Mutating an antibody Fv against a bacterial glyoxalase-family protein

Target sequence: MPITPCLVFNGNTREAIHYYAKVFGQDIPDIMEFGPGNGPDGQPFEKDVQSLVLHSQLIIHGTRVMFSDAMPHDPVAIGQNVTLALHLPDVQIIHETFDKLAQDGNVIMPIQKTFWSEAYGIVEDPLGVQWQLNHEVSEVTA

Starting Fv: VH: QVQLVQSGAEVKKPGASVKVSCKAFGYTFTKFGIHWVRQAPGQGLEWVGWINASGNYTNYAQKFQGRVTMTRDTSISTAYMELSRLRSDDTAVYYCARWDFFMFALSIWGQGTMVTVSS VL: DIQMTQSPSSVSASVGDRVTIACRASESVRSYLNWYQQRPGKAPQLLIYAASSLQSGVPSRFSGSGSGTDFTLTINSLQPEDFATYYCQQSDLLPFTFGGGTKLEIK

Predicted complex (target, then binder):
Amino acid sequence: MPITPCLVFNGNTREAIHYYAKVFGQDIPDIMEFGPGNGPDGQPFEKDVQSLVLHSQLIIHGTRVMFSDAMPHDPVAIGQNVTLALHLPDVQIIHETFDKLAQDGNVIMPIQKTFWSEAYGIVEDPLGVQWQLNHEVSEVTA
Amino acid sequence: QVQLVQSGAEVKKPGASVKVSCKAFGYTFTKFGIHWVRQAPGQGLEWVGWINASGNYTNYAQKFQGRVTMTRDTSISTAYMELSRLRSDDTAVYYCARWDFFMFALSIWGQGTMVTVSS
Amino acid sequence: DIQMTQSPSSVSASVGDRVTIACRASESVRSYLNWYQQRPGKAPQLLIYAASSLQSGVPSRFSGSGSGTDFTLTINSLQPEDFATYYCQQSDLLPFTFGGGTKLEIK
């Protein structure tokens, strides 16, 4: 995949990874921390940076989603203009996933039938990430 | 100190409604959903339903569908459960509990509200 | 709905004993299984989440294990304050469901 989403959080990416692993029924992945090396000027990273997430990833329904922490002095702003759209052929999995994301989140559009989909909804999860969940029947060929 | 404090005991007649409150302290109320669980005297725990963090989405156990309404008022950090058309078998202690998305568990429980339904 | 079955329904044990409580789900709940302790006249309290993770402040004599459909709660070196009813609960799928409870009585 030449384009891969990377979710960046402000110091809580380890918690985010555990959360998404639970939502999507995945094992906790390997997590690479910054550690003491690789700082600018060849200096070790500060202690509060060393335990932050440099890189990790989950395979969510076959798609690689990457994770990292922002540096404490350069935090990210949580925006709304980029969303993650999940397309699945199973309406029940759409509903189950939606409910998990919604628990500590905000529902923007409840799951409903649209002119293109039997089940479509929009939800912001507790980490501020916006999801579109869409029933999409894959080509059914024997 | 993270805490959920519920309204006092209620005695109701069959057919009436009851509204139980659950006030949150010591955490950002709007970041967490609230679940309601009841326990009939001498019985186990039964899930009633939940309301999401923002208060715009609910899910109720099928046996309560049409009789229960869960709401929240963010201005006073309070969640509510209203149960209508009460029956004697609705006699129970009703608990509110905070969902913790990191644990996938009910990490904080209110002290419970006894609702007694009798003629 | 996922049915949760606890066994035994009650157990009597002495201080210092090891007690094991079983919980079985009617279908896989992966590791999304929680244990709550309820002392007489009190609200439930979270004891263990994600099958085996101890909640903050829970003594290390408590442990949880299992995945899929079969789970256990173990109390090593039973203490008088452990007199309570214990509930398992699956948090994988709505509606969330609880086991019937296990009442632990100290002799």
């Amino acid at each position: 995949m030449p384009i891969t989403p990377c979710l960046v959080f402000n110091g809580n990416t380890r918690e985010a990874i555990h959360y998404y692993a639970k939502v999507f029924g995945q094992d906790i992945p390997d997590i690479m921390e910054f550690g003491p090396g690789n700082g600018p000027d060849g200096q070790p990273f500060e202690k509060d940076v060393q335990s932050l997430v440099l890189h990790s990833q989950l395979i969510i329904h076959g798609t690689r989603v990457m994770f990292s922490d922002a540096m404490p002095h350069d935090p990210v702003a949580i925006g709304q203009n980029v969303t993650l759209a999940l397309h699945l052929p199973d309406v029940q999995i759409i509903h189950e996933t939606f409910d998990k994301l919604a628990q500590d989140g905000n529902v923007i559009m409840p799951i409903q039938k649209t002119f293109w989909s039997e089940a479509y909804g929009i939800v912001e999860d507790p980490l501020g990430v916006q999801w579109q969940l869409n029933h999409e029947v894959s080509e059914v060929t024997a | 100190q993270v805490q959920l404090v519920q309204s006092g005991a209620e005695v109701k007649k069959p057919g009436a409604s009851v509204k139980v409150s659950c006030k949150a302290f010591g955490y950002t109320f709007t970041k967490f959903g609230i679940h309601w669980v009841r326990q009939a005297p001498g019985q186990g725990l039964e899930w009633v339903g939940w309301i999401n963090a923002s208060g715009n989405y609910t899910n109720y156990a099928q046996k309560f569908q049409g009789r229960v309404t869960m709401t929240r008022d963010t201005s006073i950090s309070t969640a509510y459960m209203e149960l209508s058309r009460l029956r004697s078998d609705d006699t129970a202690v009703y608990y509110c509990a905070r969902w913790d998305f990191f644990m996938f568990a009910l990490s904080i429980w209110g002290q419970g509200t006894m609702v007694t339904v009798s003629s | 709905d996922i049915q949760m079955t606890q066994s035994p329904s009650s157990v009597s044990a002495s201080v210092g004993d090891r007690v094991t409580i079983a919980c079985r789900a009617s279908e896989s709940v992966r590791s999304y299984l929680n244990w709550y302790q309820q002392r007489p006249g009190k609200a439930p309290q979270l004891l263990i989440y994600a099958a085996s993770s101890l909640q903050s402040g829970v003594p290390s004599r408590f442990s949880g294990s299992g995945s899929g459909t079969d789970f256990t709660l173990t109390i090593n070196s039973l203490q008088p304050e452990d007199f309570a009813t214990y509930y398992c609960q699956q948090s994988d799928l709505l509606p969330f469901t609880f086991g019937g409870g296990t009442k632990l009585e100290i002799k």

The target is a bacterial glyoxalase/fosfomycin resistance/dioxygenase domain-containing protein. All structures and binding effects described here are computed, not measured. Numbering runs sequentially along each chain rather than following an antibody scheme. Binder residues carry the label VH or VL, and unlabelled residues belong to the target.

The site includes two helical stretches, E15 to F24 and E96 to Q103, the loop and strand from D104 to V107, and a loop bearing P126 and L127. In the starting model, CDR-H1 and CDR-H2 gather around Q103 to V107, while CDR-H3 reaches from D104 across to the first helix. The VL loops meet K22, E96, D99 and K100. Each trial modifies the best design so far, called the incumbent.

1. The first trial is VL R30Y/F96R. VL R30 in CDR-L1 lies near the like charge of K100, and VL F96 in CDR-L3 only grazes Q103. The variant is predicted to bind far worse than the starting design, which remains the incumbent. It has no reliable docked position. Any relief of charge repulsion may be outweighed by putting arginine at a position usually tucked between VH and VL, but the two effects cannot be separated.

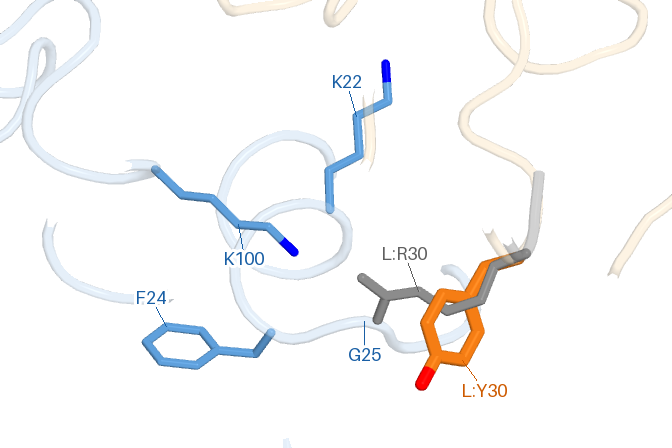
VL R30Y is shown with K22, F24, G25 and K100, with the old side chain gray, the new one orange and target residues blue. The close-ups each come from a single predicted structure, whose polar contacts are dashed; the discussion ignores those that don't recur across predictions.

2. VH A53H is paired with VL L93Y. VH A53 in CDR-H2 shares a backbone hydrogen bond with Q103 and rests against D104 and G105, while VL L93 in CDR-L3 touches E96. Predicted binding is much worse, and the pair is dropped. The model cannot place this Fv with confidence. With the backbones so close, there may be no room for a histidine ring, though the tyrosine could also be responsible.

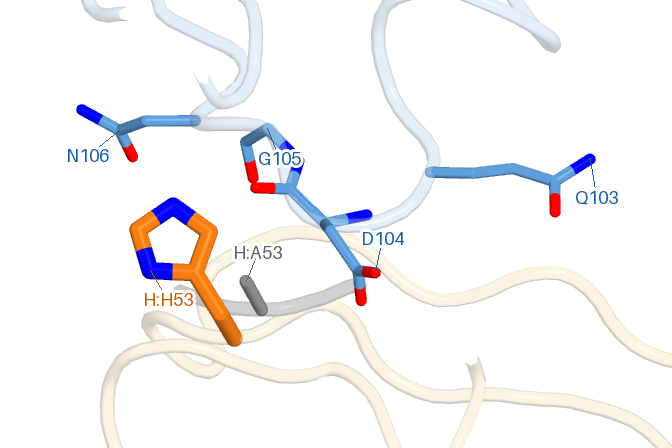
VH A53H is shown beside Q103, D104, G105 and N106.

3. Next comes VH S54A/W99Y. VH S54 in CDR-H2 makes a backbone hydrogen bond with G105 and both touches and hydrogen-bonds to N106. VH W99 in CDR-H3 lies against Q103 and D104. This design is predicted to bind better and becomes the incumbent. VH A54 keeps the G105 bond and the N106 packing, so the serine hydroxyl appears dispensable, and VH Y99 covers the same residues as the tryptophan. Elsewhere, VH F102 loses its contacts with H18 and K22, and VH F104 loses K100. The contacts do not explain the gain, and neither mutation can be credited alone.

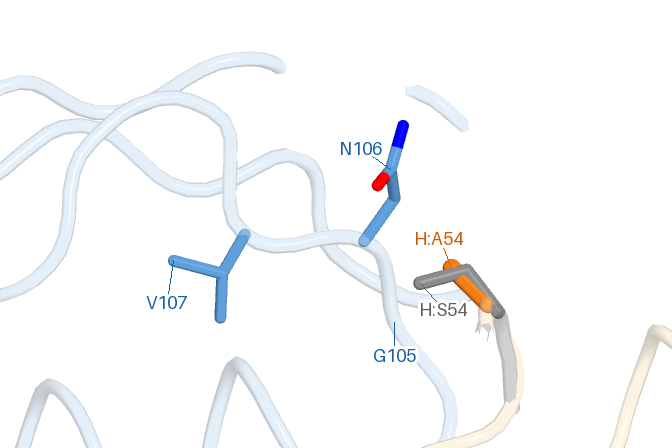
VH S54A is shown with G105, N106 and V107.

4. VH Y57R replaces a CDR-H2 tyrosine that lies on F98, A102 and V107 and hydrogen-bonds to D99. The mutant is predicted to bind far worse, so the tyrosine stays. No dependable complex emerges. Arginine could in principle pair with D99, but it is probably a poor substitute for an aromatic ring on this nonpolar patch.

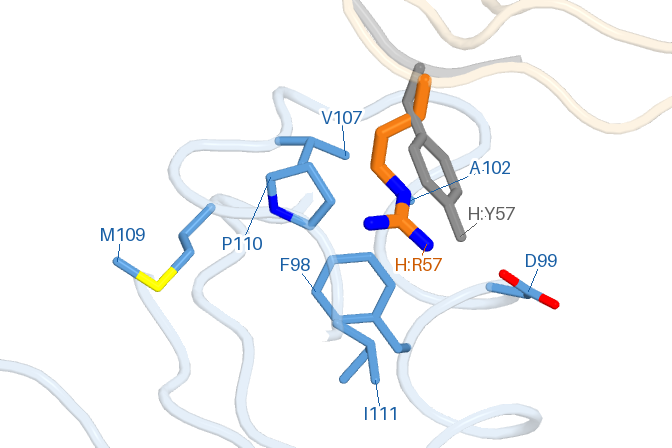
VH Y57R is overlaid on the earlier design's pose, near F98, D99, A102 and V107.

5. This trial combines VH A53M with VL F96R. The alanine bonds to the Q103 backbone and touches D104, and the phenylalanine has only a glancing contact with Q103. The combination is predicted to bind much worse and is discarded, with its placement uncertain. Both larger residues tried at VH 53 have now fared badly, which suggests crowding. However, VL F96R also appears in two poor variants, so either mutation could be the cause.

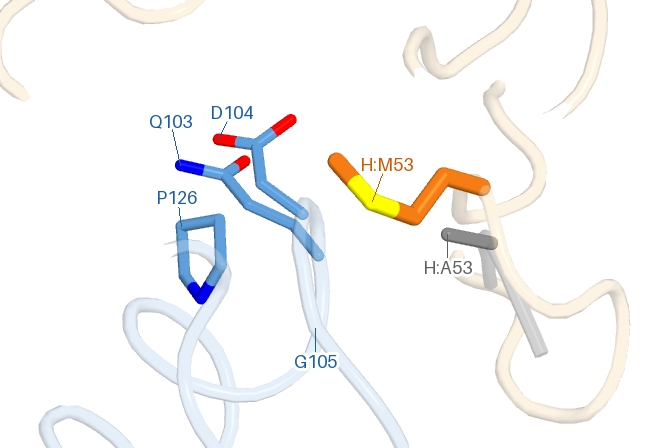
VH A53M is shown among Q103, D104, G105 and P126.

6. VL Y32E changes a CDR-L1 residue that leans on K22 and hydrogen-bonds to its backbone. The prediction is for better binding, and the mutation is carried forward. VL E32 still lies against K22 and adds a salt bridge to it, while VL R30 takes over the bond to the K22 backbone. A slimmer, flexible side chain may fit this lysine better than a ring does and give the arginine room to approach. The opposite charge may also contribute.

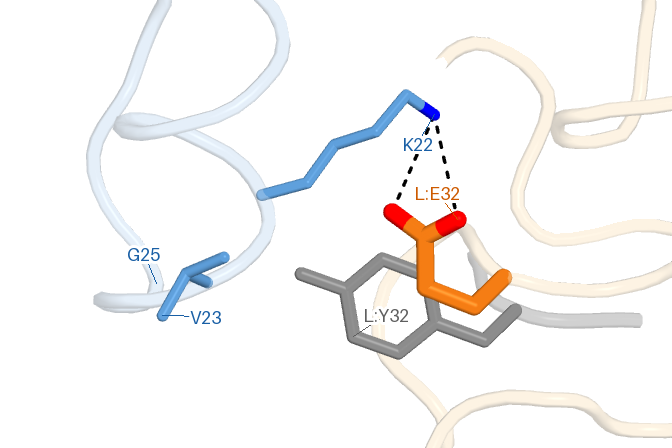
VL Y32E is shown next to K22, V23 and G25.

7. VH N52L/Y57Q alters two CDR-H2 residues. VH N52 hydrogen-bonds to the G105 backbone, and VH Y57 covers F98, A102 and V107 while bonding to D99. The result is predicted to bind far worse, leaving the incumbent in place. There is no trustworthy structure to inspect, but leucine cannot make the side-chain hydrogen bond and glutamine lacks a broad nonpolar face. Either loss could matter.

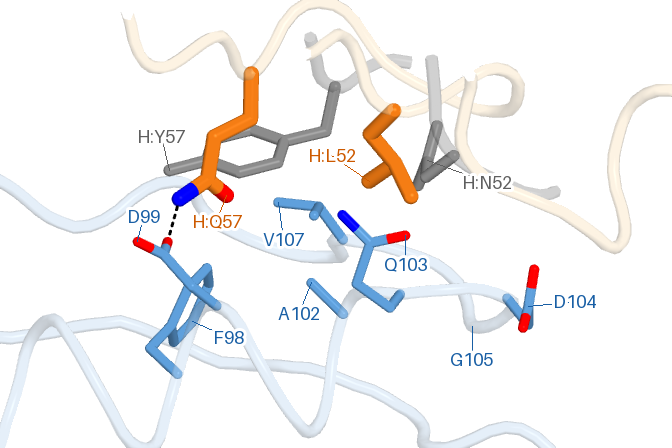
VH N52L/Y57Q is shown with F98, D99, A102, G105 and V107.

8. VH F101L acts on a CDR-H3 residue that nestles among Y19, D104, P126 and L127 and makes a backbone hydrogen bond to D104. Although the change is chemically modest, it is predicted to bind far worse and is not kept. VH L101 still touches Y19, D104 and P126 but loses L127 and the hydrogen bond, and VH Y99 slips off D104. The phenyl ring probably fills this hollow and steadies the loop in a way leucine cannot.

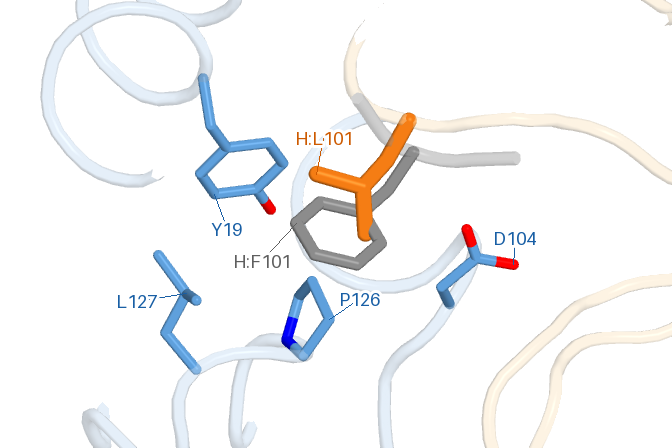
VH F101L is shown against Y19, D104, P126 and L127.

9. VH F101R is tried with VL E32D. The phenylalanine occupies the hollow just described, and the glutamate lies along K22 in a salt bridge. This variant is predicted to bind worse, so both mutations are dropped. VH R101 keeps the backbone bond and gains a salt bridge to D104, but misses L127. VL D32 retains its salt bridge without the packing. VH F32 and VH Y99 both lose D104, and VH F102 gains a Y19 contact as VH F104 loses one. Charge pairing seems not to repay lost packing, though each mutation's share is unknown.

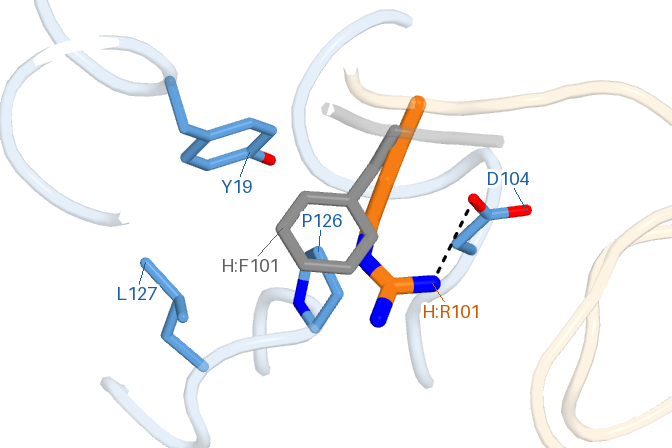
VH F101R is shown with Y19, D104, P126 and L127.

10. VH F102L changes the next CDR-H3 residue, which in the incumbent touches E15 and, once again, H18. The mutant is predicted to bind better and takes over as the incumbent. VH L102 contacts only E15. A ring appears unnecessary against this polar part of the helix, but no new contact accounts for the improvement.

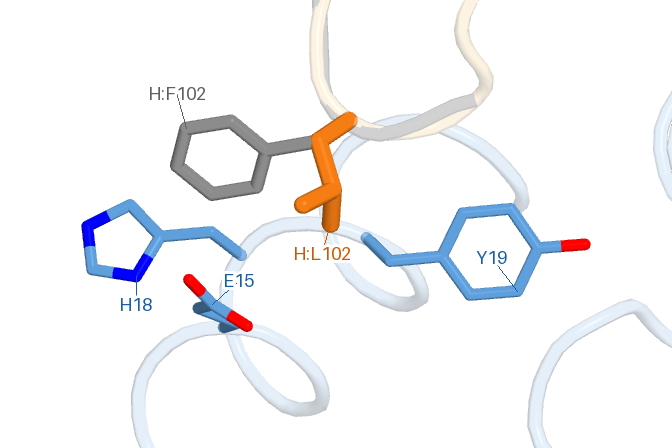
VH F102L is shown beside E15, H18 and Y19.

11. VH G33N/F104N involves two loops. VH G33 in CDR-H1 makes a backbone hydrogen bond to D104, and VH F104 in CDR-H3 currently sits against Y19, K22, V23 and K100. Binding is predicted to be far worse, and the incumbent stands. The model finds no convincing arrangement. A side chain at the glycine position may crowd the approach to D104, while a small amide in place of the ring would give up nonpolar packing.

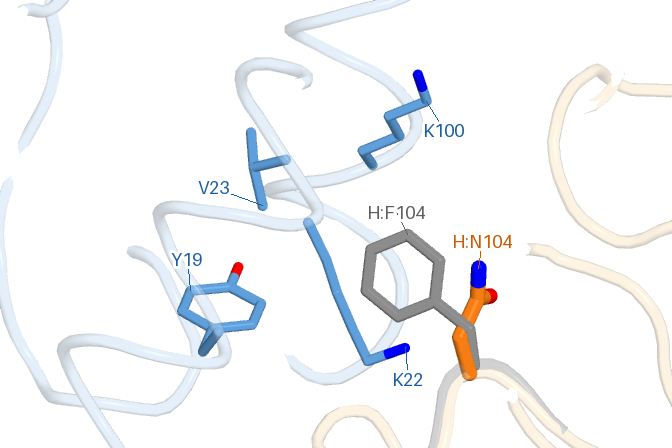
VH F104N is overlaid on the earlier design's pose, with Y19, K22, V23 and K100.

12. VH M103D is combined with the reversion VL E32Y. VH M103 in CDR-H3 just brushes K22, the lysine that VL E32 touches and pairs with. The design is predicted to bind worse and is set aside. VH D103 finds no stable partner on the target, and VL Y32 regains its original contacts at the cost of the salt bridge. This agrees with trial 6, although an unpaired aspartate may carry its own penalty.

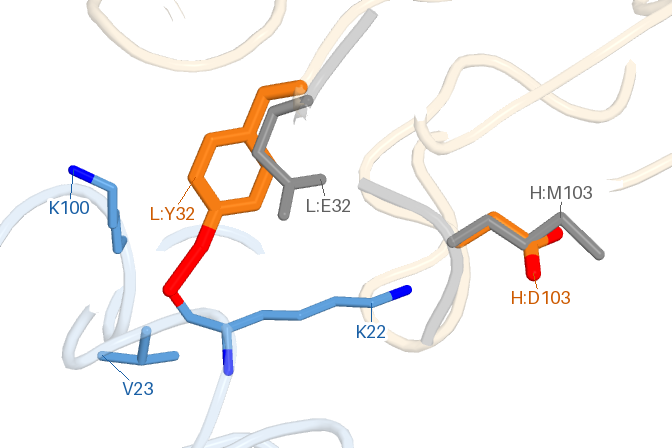
VL E32Y and VH M103D are shown with K22, V23 and K100.

13. VH Y99Q/F104V replaces two CDR-H3 rings, the first lying on Q103 and D104 and the second on Y19, K22, V23 and K100. Far worse binding is predicted, and neither mutation is retained. The docking is too uncertain to read contacts from. Lost aromatic packing is a plausible cause, as in trial 11, but neither trial isolates VH F104.

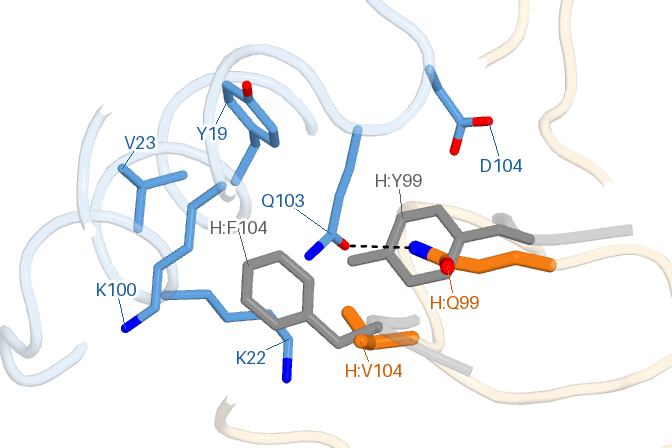
VH Y99Q/F104V is shown with Y19, K22, V23, K100, Q103 and D104.

14. VH N52L now appears alone, replacing the asparagine that bonds to the G105 backbone. It is predicted to bind far worse and is rejected, with no well-defined complex. This mutation is therefore damaging even without its partner from trial 7. Leucine is similar in size to asparagine, which points to the polar amide as the likely requirement.

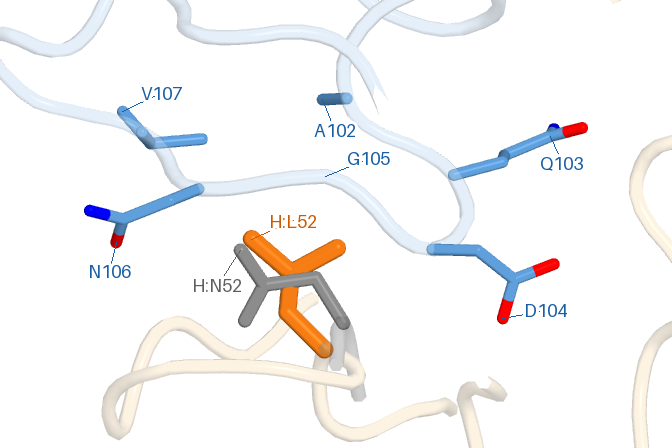
VH N52L is shown along the target stretch from A102 to V107.

15. VH N52F puts an aromatic ring in place of the same G105-bonding amide. This variant too is predicted to bind much worse, so the asparagine remains. The Fv again cannot be positioned reliably. Extra nonpolar surface apparently does not replace the hydrogen bond, and the ring may also be too bulky.

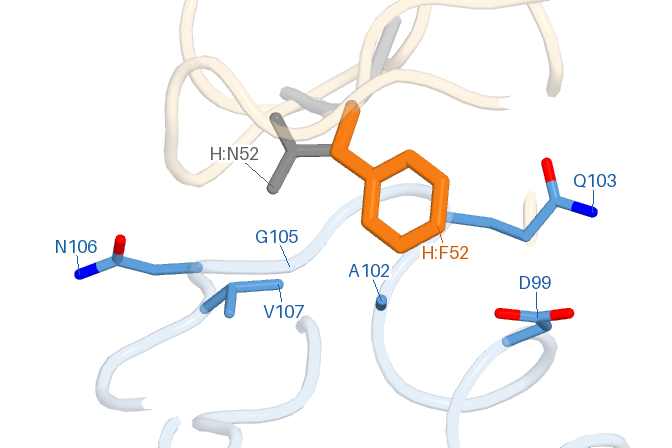
VH N52F is overlaid on the earlier design's pose, near A102, Q103, G105 and V107.

16. VH F32H is paired with VL E32M. VH F32 in CDR-H1 rests on D104, and VL E32 has its packing and salt bridge with K22. The pair is predicted to bind better, and both mutations are kept. VH H32 scarcely reaches D104, while VL M32 lies against K22 without a charge. The salt bridge thus seems optional, and a long, flexible side chain may be what suits this lysine. The contacts offer no clear source for the gain, which could come from either mutation.

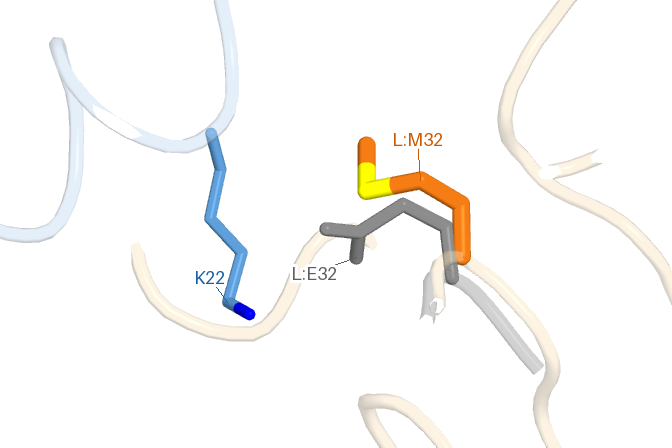
VL E32M is shown next to K22.

The best design is the incumbent after trial 16, carrying VH F32H/S54A/W99Y/F102L and VL Y32M. It is predicted to bind far better than the starting Fv, and its interface is modelled with confidence.

Final Fv: VH: QVQLVQSGAEVKKPGASVKVSCKAFGYTFTKHGIHWVRQAPGQGLEWVGWINAAGNYTNYAQKFQGRVTMTRDTSISTAYMELSRLRSDDTAVYYCARYDFLMFALSIWGQGTMVTVSS VL: DIQMTQSPSSVSASVGDRVTIACRASESVRSMLNWYQQRPGKAPQLLIYAASSLQSGVPSRFSGSGSGTDFTLTINSLQPEDFATYYCQQSDLLPFTFGGGTKLEIK

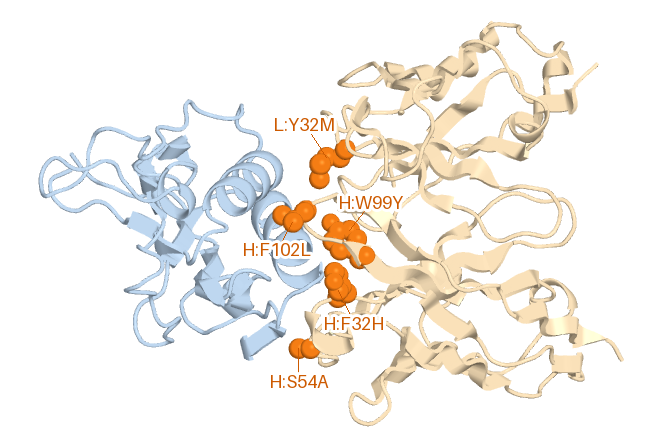
The whole final complex is shown with the target pale blue, the binder pale orange and the side chains that differ from the start as orange spheres.

The predictions favor a binder that holds Q103 to V107 closely with hydrogen bonds. These come from the backbones of small residues, VH G33, VH A53 and VH A54, and from the polar side chains of VH H35, VH N52 and VH N56. Around them, aromatic rings are favored at VH 57 on F98 and V107, at VH 101 among Y19, P126 and L127, and probably at VH 104 on Y19, K22 and V23. Single mutations give the firmest evidence for VH N52, VH Y57 and VH F101. VL D92 keeps a salt bridge to K100, though its importance is untested.

Elsewhere, the predictions favor somewhat trimmer side chains: leucine at VH 102, tyrosine at VH 99 together with alanine at VH 54, and a flexible residue at VL 32 long enough to lie along K22. They argue against nonpolar replacements for VH N52 and against trading the central rings for smaller or charged groups, even when a salt bridge results. With less certainty, since these changes come only in pairs, they also disfavor added bulk at VH 33 or VH 53 and arginine at VL 96.